The target is an OB-fold protein from Levilactobacillus, and the sequence used here may be a single domain of it. The binding site lies mostly across its β-strands, with neighbouring loops and a little helix, and the binder is a nanobody of 124 residues.

Target sequence: MSLDDFIGNPERYEGKNIKTSGTVSYIQRESDNNTMDYVVLNNSDDSAATVTEIEVEDMHDNHITEGDNITVEGGGLTQTVKLHGKTLKSDIIVDSVIVN

Starting nanobody: QVKLEESGGGSVQTGGSLRLTCAASGRTFLVFRMGWFRQAPGKEREFVSGIFWFSGRTGYADSVKGRFTISRDNAKNTVDLQMNSLKPEDTAIYYCAAGTGPGLRDIPGRGGYWGQGTQVTVSS

Modelled complex:
Amino acid sequence: MSLDDFIGNPERYEGKNIKTSGTVSYIQRESDNNTMDYVVLNNSDDSAATVTEIEVEDMHDNHITEGDNITVEGGGLTQTVKLHGKTLKSDIIVDSVIVN
Amino acid sequence: QVKLEESGGGSVQTGGSLRLTCAASGRTFLVFRMGWFRQAPGKEREFVSGIFWFSGRTGYADSVKGRFTISRDNAKNTVDLQMNSLKPEDTAIYYCAAGTGPGLRDIPGRGGYWGQGTQVTVSS
């Protein structure tokens, strides 16, 4: 599905399987042996974004960095998350990830 | 609110098999991970196995790899744990867990639910 469909309608996809792609614009890496990183995905024109939560092992194993285009599969969630001065209103709790 | 009910516990001899089932009901759209933890007397609760609900990816504690298999049924909102080649050290109360993670080792870490537990006893 397109990232824009999810971002524009996150309540329709709450608790649903989401498979989508976006460009990594920000990563909040955890330094305290946390199990998940917060990763912001932008749509293709950078006009909208969602937060995703990706396991630290998957971040490391796939060498995910800012600027990467990635495909994620997981569950959709509506929530407000404040990251690096931005307020984001949708989230994907990621089950699996691929760098494109 | 999610309710978890475990079944299939009991007593077996070393080398035996048991199959545990956990059924989730209620607001099951909140189930993003499901899995099993266990607690033996005098020990802390430990991760056994879990499944990422949407992708079906699984994880296992090293102590059970090759002997235990987790599977899910999306239509029934259930997970099963097939336990083969059981050893006395597998004796514990087994708890089903469901929640949003973050990962499999901390399924209810951001909020979640536990079952009541089911006893598994493996005699020598």

One part of the target site is glycine-rich and largely nonpolar, made of Gly15, Gly74, Gly75, Gly76, Leu77 and Ile93. Another is acidic, with Glu55, Asp58 and Asp95. The starting nanobody meets these surfaces mainly through its CDR1 and CDR2 loops, while CDR3 reaches target Met36 and Glu53. All structures and binding effects described here are computed, and only experiments could confirm them. Each trial mutates the current lead, meaning the best design so far, and is judged against it.

Trial 1 makes Arg110Phe in CDR3, and the model rates the variant less likely to bind. Arg110 forms a salt bridge with target Glu53, which an uncharged aromatic ring cannot do. Losing that pairing may be the cost, but the variant has no reliably predicted placement from which to read new contacts. The starting design remains the current lead.

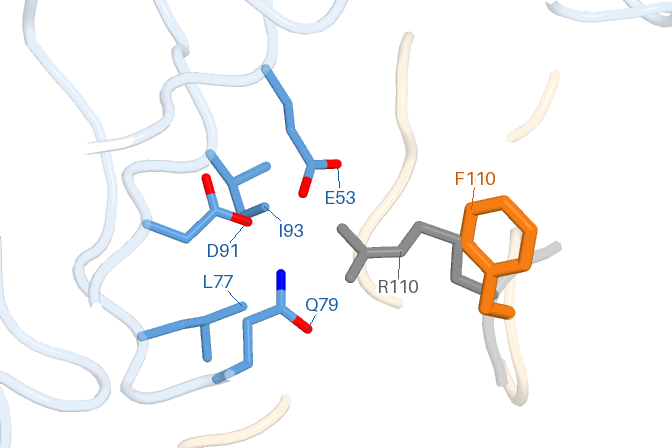
Arg110Phe near target Glu53, Leu77 and Ile93, with the old side chain in gray, the new one in orange and target residues in blue. In every panel, a dashed line is a polar contact in that particular model; only those that persist from model to model count as bonds in the text.

Trial 2 tests Phe32Ser in CDR1, which makes predicted binding far less likely. Phe32 lies against target Gly15, Gly75, Gly76, Leu77 and Ile93. Glycines leave the backbone exposed, offering a surface on which a flat ring can rest. A small, polar serine probably leaves that surface uncovered, although the model cannot place this variant with confidence. Phe32 stays.

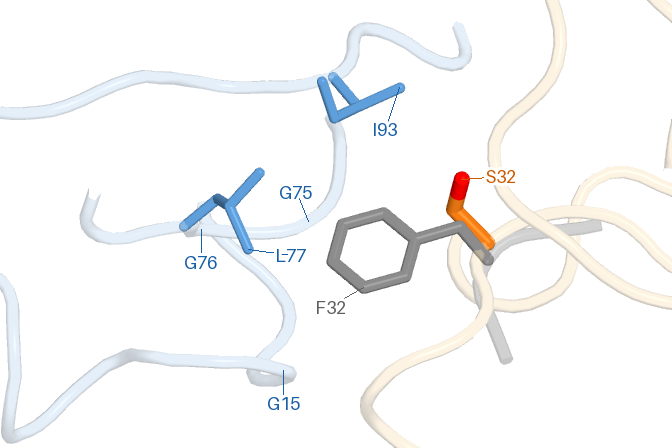
Phe32Ser, laid onto the earlier design's pose, with target Gly15, Gly75, Gly76, Leu77 and Ile93.

In trial 3, Phe32Trp also leaves the nanobody far less likely to bind, by the model. No dependable complex emerges, and the mutation is dropped. Tryptophan is aromatic but bulkier, so together with the serine result this suggests that the patch around target Gly75 and Leu77 suits the particular size and shape of phenylalanine.

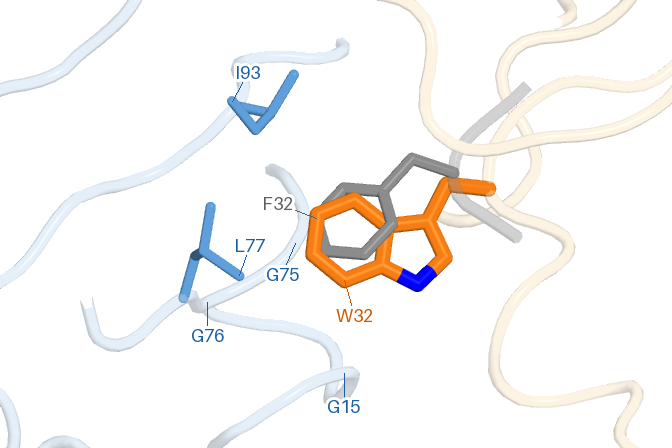
Phe32Trp beside target Gly15, Gly75, Gly76, Leu77 and Ile93.

Trial 4 moves to CDR2 with Phe54Tyr, and the computed chance of binding falls. Phe54 rests on target Gly15, Lys16, Asn17, Gly74, Gly75 and Asp95, and its backbone hydrogen-bonds to Asp95. Tyrosine adds only a hydroxyl, which may be hard to accommodate here, though the variant's pose is too uncertain to tell. The current lead is unchanged.

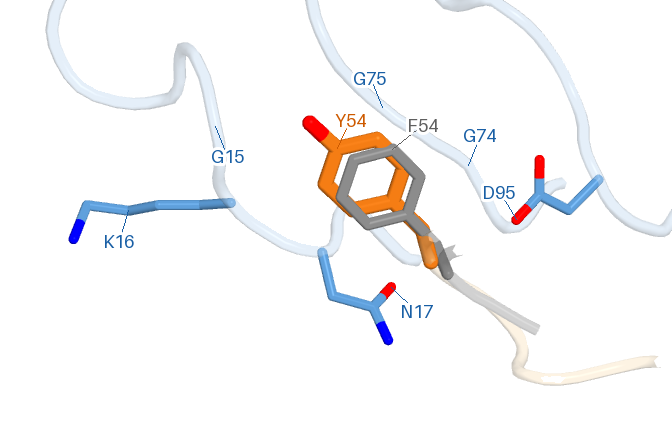
Phe54Tyr among target Gly15, Lys16, Asn17, Gly74, Gly75 and Asp95.

Trial 5 pairs Ser55Glu in CDR2 with Pro102Lys in CDR3, giving a design the model finds far less likely to bind. Binder Ser55 sits against target Asp95 and hydrogen-bonds to it through the backbone, while Pro102 leans on target Met36. A glutamate beside Asp95 could be repelled, but with simultaneous mutations and no trustworthy pose, neither can be singled out. Both are discarded.

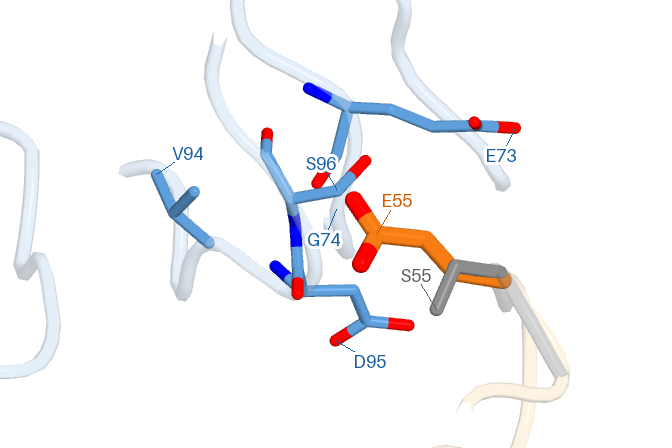
Ser55Glu, superimposed on the earlier design's pose, near target Glu73, Asp95 and Ser96.

Trial 6 introduces Ile107Leu in CDR3, and the nanobody is predicted to be more likely to bind. Neither residue keeps up a contact with the target, so the interface does not explain the gain. Moving the side chain's branch point might change the shape the loop prefers. This variant becomes the current lead.

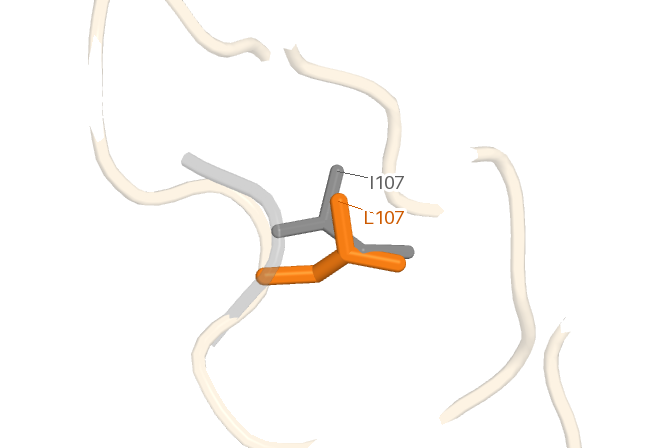
Ile107Leu, with no target residue close enough to be drawn.

With Arg110Lys in trial 7, binding becomes far less likely in the model. Lysine could in principle preserve the salt bridge to target Glu53, yet the variant finds no convincing position on the target. Positive charge alone seems insufficient, and arginine's longer reach or its flat, hydrogen-bonding guanidinium group may matter. Arg110 is retained.

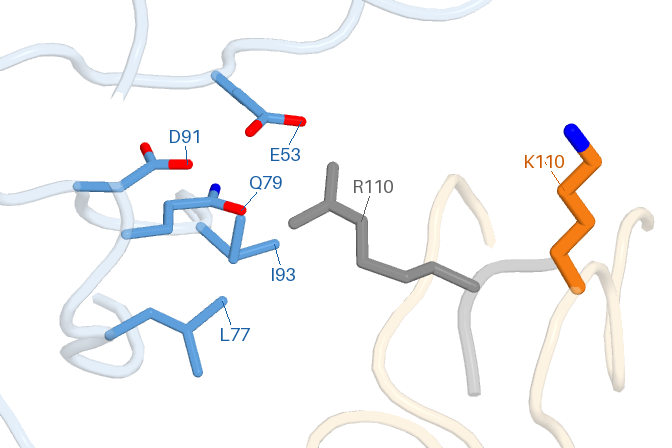
Arg110Lys with target Glu53, Leu77, Gln79, Asp91 and Ile93.

Trial 8 combines Phe29Ser in CDR1 with Phe52Lys in CDR2, and the model judges the result more likely to bind. Binder position 29 only grazes target Gly15, before and after. Phe52 lay against target Glu55 and Asp95, whereas Lys52 keeps the Asp95 contact and forms a salt bridge with Glu55. Nearby, binder Ser55 gains a hydrogen bond to Asp95, and binder Arg57 gives up its own bridge to Glu55 while settling against target Ser96.

A positive side chain plausibly suits this acidic patch better than a nonpolar ring, but neither mutation is tested alone, so the gain belongs to the pair. Both join Ile107Leu in the current lead.

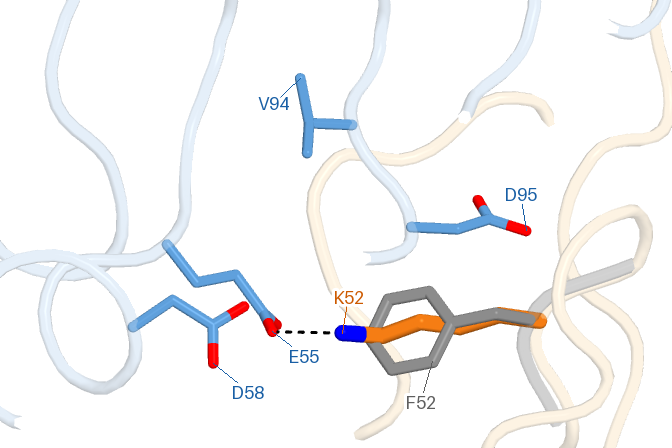
Phe52Lys beside target Glu55, Asp58, Val94 and Asp95.

Trial 9, Thr100Met in CDR3, leaves the predicted likelihood of binding about the same. Threonine already touches target Leu77, and methionine does likewise. The longer, more hydrophobic side chain finds no additional partner, which may be why it adds nothing. The current lead keeps Thr100.

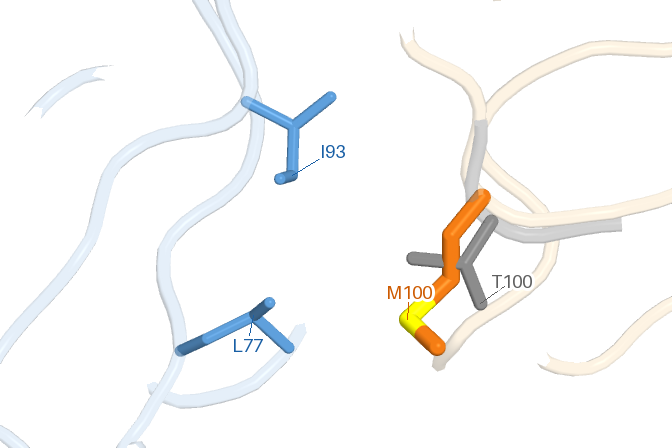
Thr100Met next to target Leu77 and Ile93.

Trial 10 makes Arg110Asp, and by the model this design is less likely to bind. The salt bridge to target Glu53 disappears, and aspartate makes no lasting contact in its place. A short, negative side chain is an unlikely partner for a glutamate, although the earlier lysine result suggests that charge is only part of the explanation. The mutation is set aside.

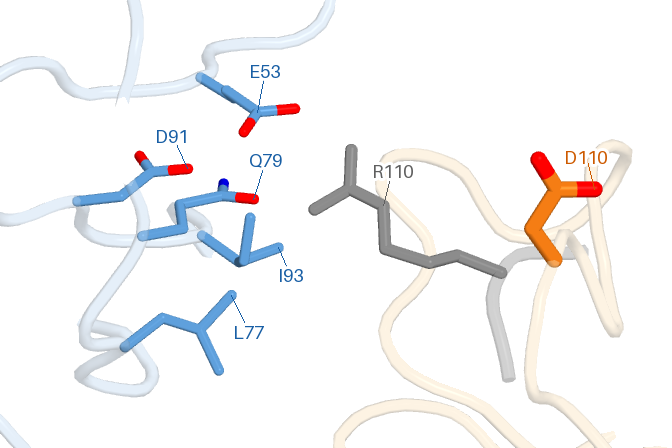
Arg110Asp near target Glu53, Gln79 and Asp91.

Trial 11 brings together Arg33Met in CDR1 and Ser55His in CDR2, which sharply lowers the modelled chance of binding. Binder Arg33 forms a salt bridge with target Asp95 and a hydrogen bond to the backbone of Val94, while methionine merely brushes target Ile93. His55 keeps the backbone hydrogen bond to Asp95 and touches target Ser96, but lacks serine's additional bond to Asp95.

Elsewhere, binder Lys52 picks up the Val94 backbone and Arg110 bonds to target Gln79, while binder Arg57 loses its hold on the Asp95 backbone and Ser96. The new contacts apparently fail to make up for the disrupted network around Asp95, and neither mutation is kept.

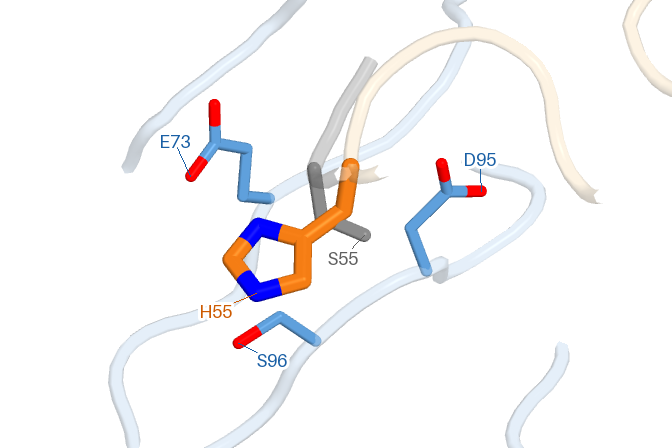
Ser55His with target Glu73, Asp95 and Ser96.

Trial 12 applies Phe54Tyr to the current lead, and the model finds it far less likely to bind. The ring keeps its neighbours, and tyrosine even adds a hydrogen bond to the backbone of target Gly15. However, binder Ser55 loses a hydrogen bond to target Asp95, and binder Arg57 comes away from Ser96. Accommodating the hydroxyl may disturb the loop, and a buried polar group must also give up its bonds to water. Phe54 remains.

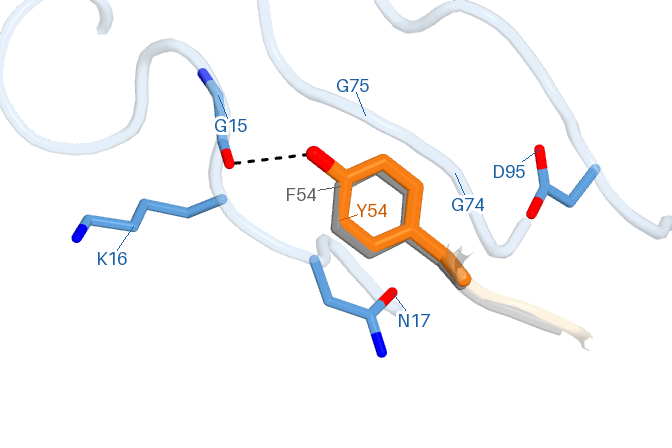
Phe54Tyr beside target Gly15, Lys16, Asn17 and Asp95.

Trial 13 tests Arg33Asp with Arg57Ser, a combination computed to be far less likely to bind. In the current lead, Arg33 engages target Val94 and Asp95, while Arg57 in CDR2 pairs with target Asp58, bonds to the Asp95 backbone and touches Ser96. The variant cannot be placed reliably. Removing positive charges and adding a negative one opposite an acidic surface is a plausible cause, though each mutation's share is unknown. Both arginines stay.

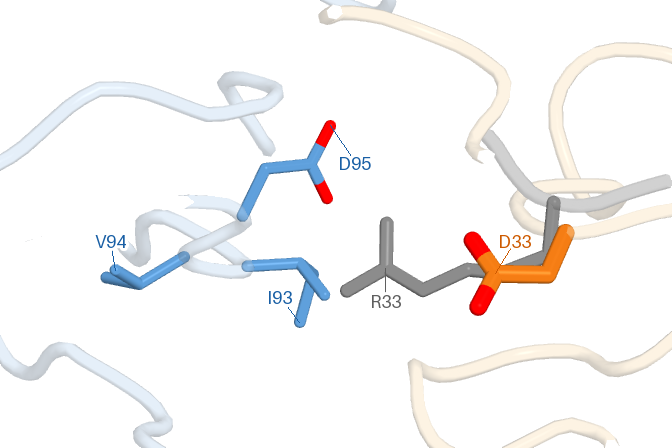
Arg33Asp near target Ile93, Val94 and Asp95.

In trial 14, Asp106Ala in CDR3 gives a nanobody about as likely to bind as the current lead, by the model. Aspartate only skims target Thr35, and alanine has no persistent contact. Little seems to depend on this side chain in this design, and the mutation is not carried forward.

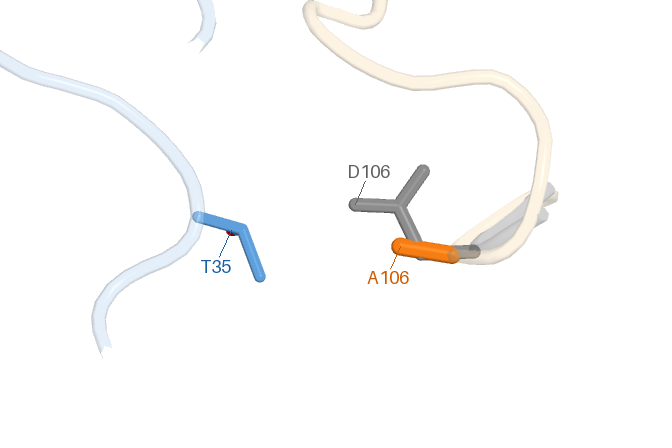
Asp106Ala with target Thr35.

Trial 15 makes Pro102Gly in CDR3, and predicted binding becomes more likely. Proline rested on target Met36, whereas glycine has only glancing contact with Met36 and Asn33. Binder Leu30 now meets target Leu77, while Phe54 stops packing against target Asp95 and Arg110 loses its salt bridge to target Glu53.

Proline restricts the backbone and glycine frees it, so the loop may let the nanobody settle into a better overall fit despite the lost contacts. The Glu53 bridge appears dispensable in this setting. Pro102Gly enters the current lead.

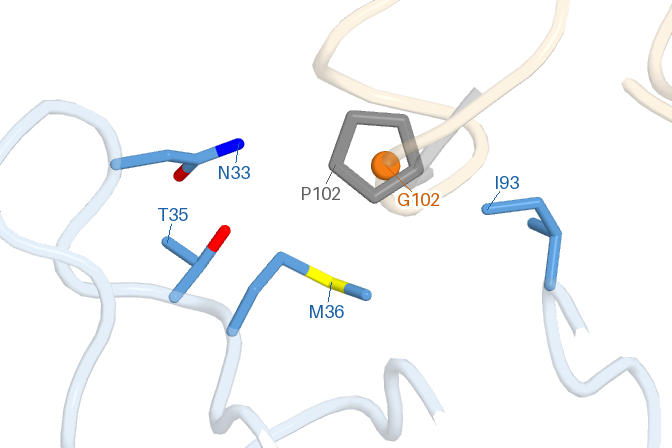
Pro102Gly near target Asn33, Thr35, Met36 and Ile93.

Trial 16 combines Arg33Tyr and Ser55Lys, and the model considers the variant far less likely to bind. Tyrosine gives up arginine's bonds to target Val94 and Asp95 and finds no stable partner. Lys55 keeps serine's contacts and adds a salt bridge to target Glu73. Binder Lys52 bonds to the Val94 backbone, and both it and Arg57 lie against target Glu55, but Arg57 loses the Asp95 backbone and binder Phe32 leaves target Leu77.

Both mutations are dropped. Every variant lacking Arg33 has fared much worse, which points to that arginine's importance, although each also carried another mutation.

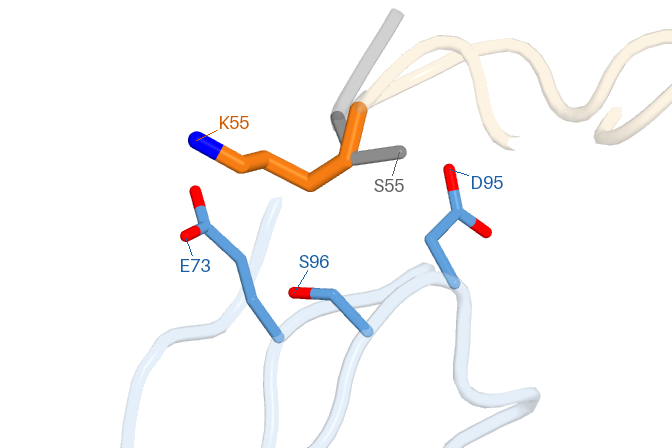
Ser55Lys beside target Glu73, Asp95 and Ser96.

Trial 17 joins Ser29Asp to Phe54Tyr, leaving the design less likely to bind according to the model. Binder position 29 still makes only faint contact with target Gly15. Tyr54 again hydrogen-bonds to the Gly15 backbone, and here it loses contact with target Gly74. The aspartate's effect cannot be separated, but the result agrees with the trials of tyrosine alone. Neither mutation is adopted.

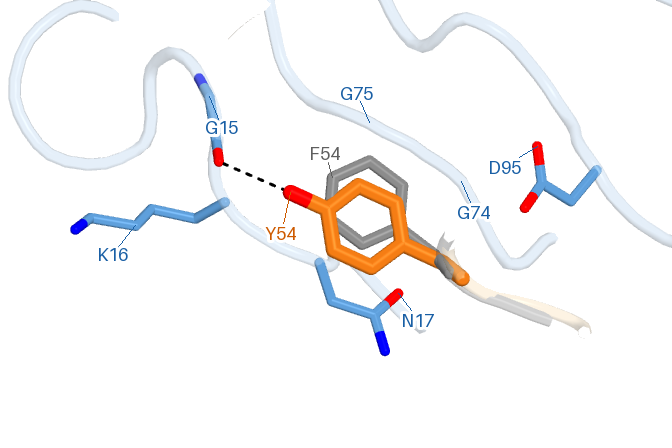
Phe54Tyr with target Gly15, Asn17, Gly74 and Gly75.

Trial 18 changes CDR3 with Gly102Arg and Gly111Ser, and the computed likelihood of binding drops steeply. Arg102 lies against target Met36 and forms a salt bridge with Glu53, while position 111 has no regular target contact as either residue. Binder Lys52 gains a bridge to target Asp58, but Leu30 parts from target Leu77 and Asp106 loses a hydrogen bond that it makes to target Thr35 in the current lead. Replacing the glycines may restrict the loop more than the new charge pairs can repay. Both glycines are kept.

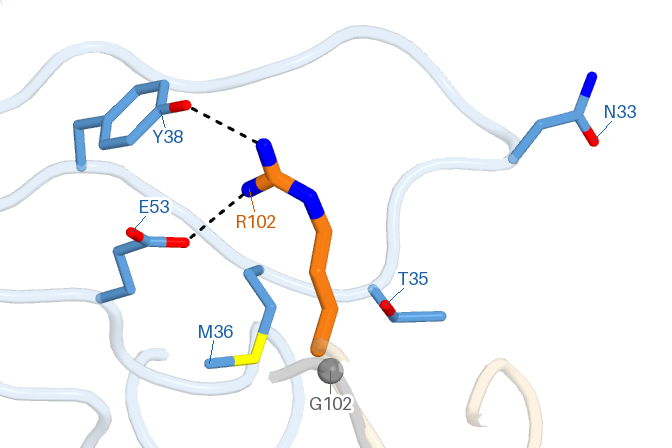
Gly102Arg among target Asn33, Thr35, Met36, Tyr38 and Glu53.

Trial 19 tests Gly101Ser in CDR3, and the model sees essentially no change in how likely the nanobody is to bind. Serine turns a marginal contact with target Ile93 into closer packing. Any benefit may be too small to register or offset by lost flexibility, and Gly101 stays.

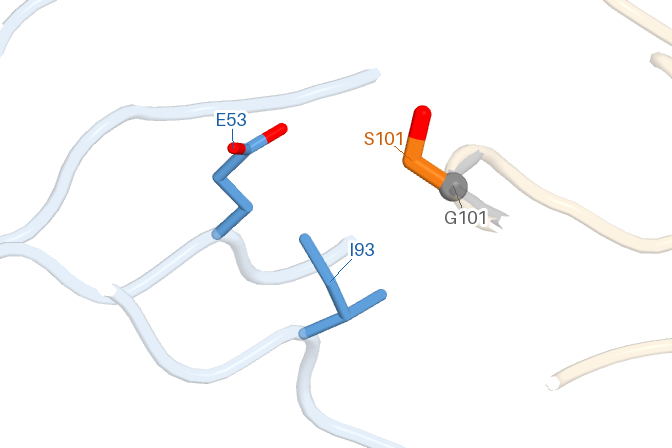
Gly101Ser near target Glu53 and Ile93.

The best design is the one from trial 15, carrying Phe29Ser, Phe52Lys, Pro102Gly and Ile107Leu. By the model, it is far more likely to bind than the starting nanobody, and its interface is predicted with confidence.

Final nanobody: QVKLEESGGGSVQTGGSLRLTCAASGRTSLVFRMGWFRQAPGKEREFVSGIKWFSGRTGYADSVKGRFTISRDNAKNTVDLQMNSLKPEDTAIYYCAAGTGGGLRDLPGRGGYWGQGTQVTVSS

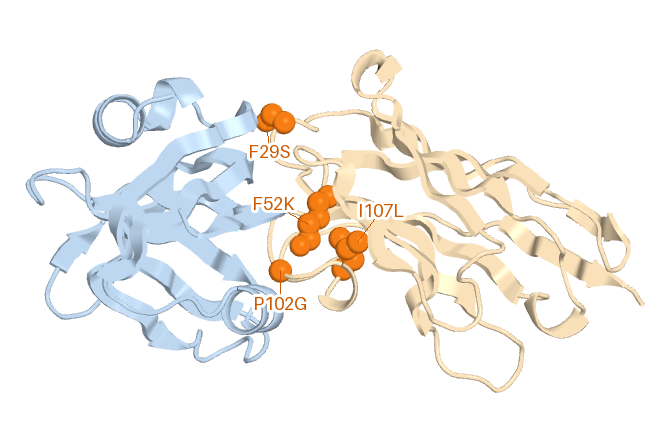
The whole final complex, with the target in pale blue, the binder in pale orange and the side chains that differ from the start as orange spheres.

Against this target, the predictions favor phenylalanine at binder positions 32 and 54, covering the glycine-rich surface, with Leu30 and Thr100 alongside on target Leu77. Even close aromatic substitutes, tryptophan at 32 or tyrosine at 54, are disfavored. Opposite the acidic patch, they favor long, positive side chains: binder Arg33 for target Asp95, Lys52 for target Glu55 and Arg57 for target Asp58. The binder backbone at 54 and 55 completes the network around Asp95, and a small serine is the best-supported choice at 55, though its replacements come only in paired mutations.

In CDR3, the predictions favor glycine at 102, leucine at 107 and arginine at 110, for reasons that direct contacts do not fully explain, and are indifferent to the mutations tried at 100, 101 and 106. They argue against stripping positive charge from the face that meets Asp95, placing acidic residues there, or accepting a new hydrogen bond or salt bridge at the expense of the contacts around it.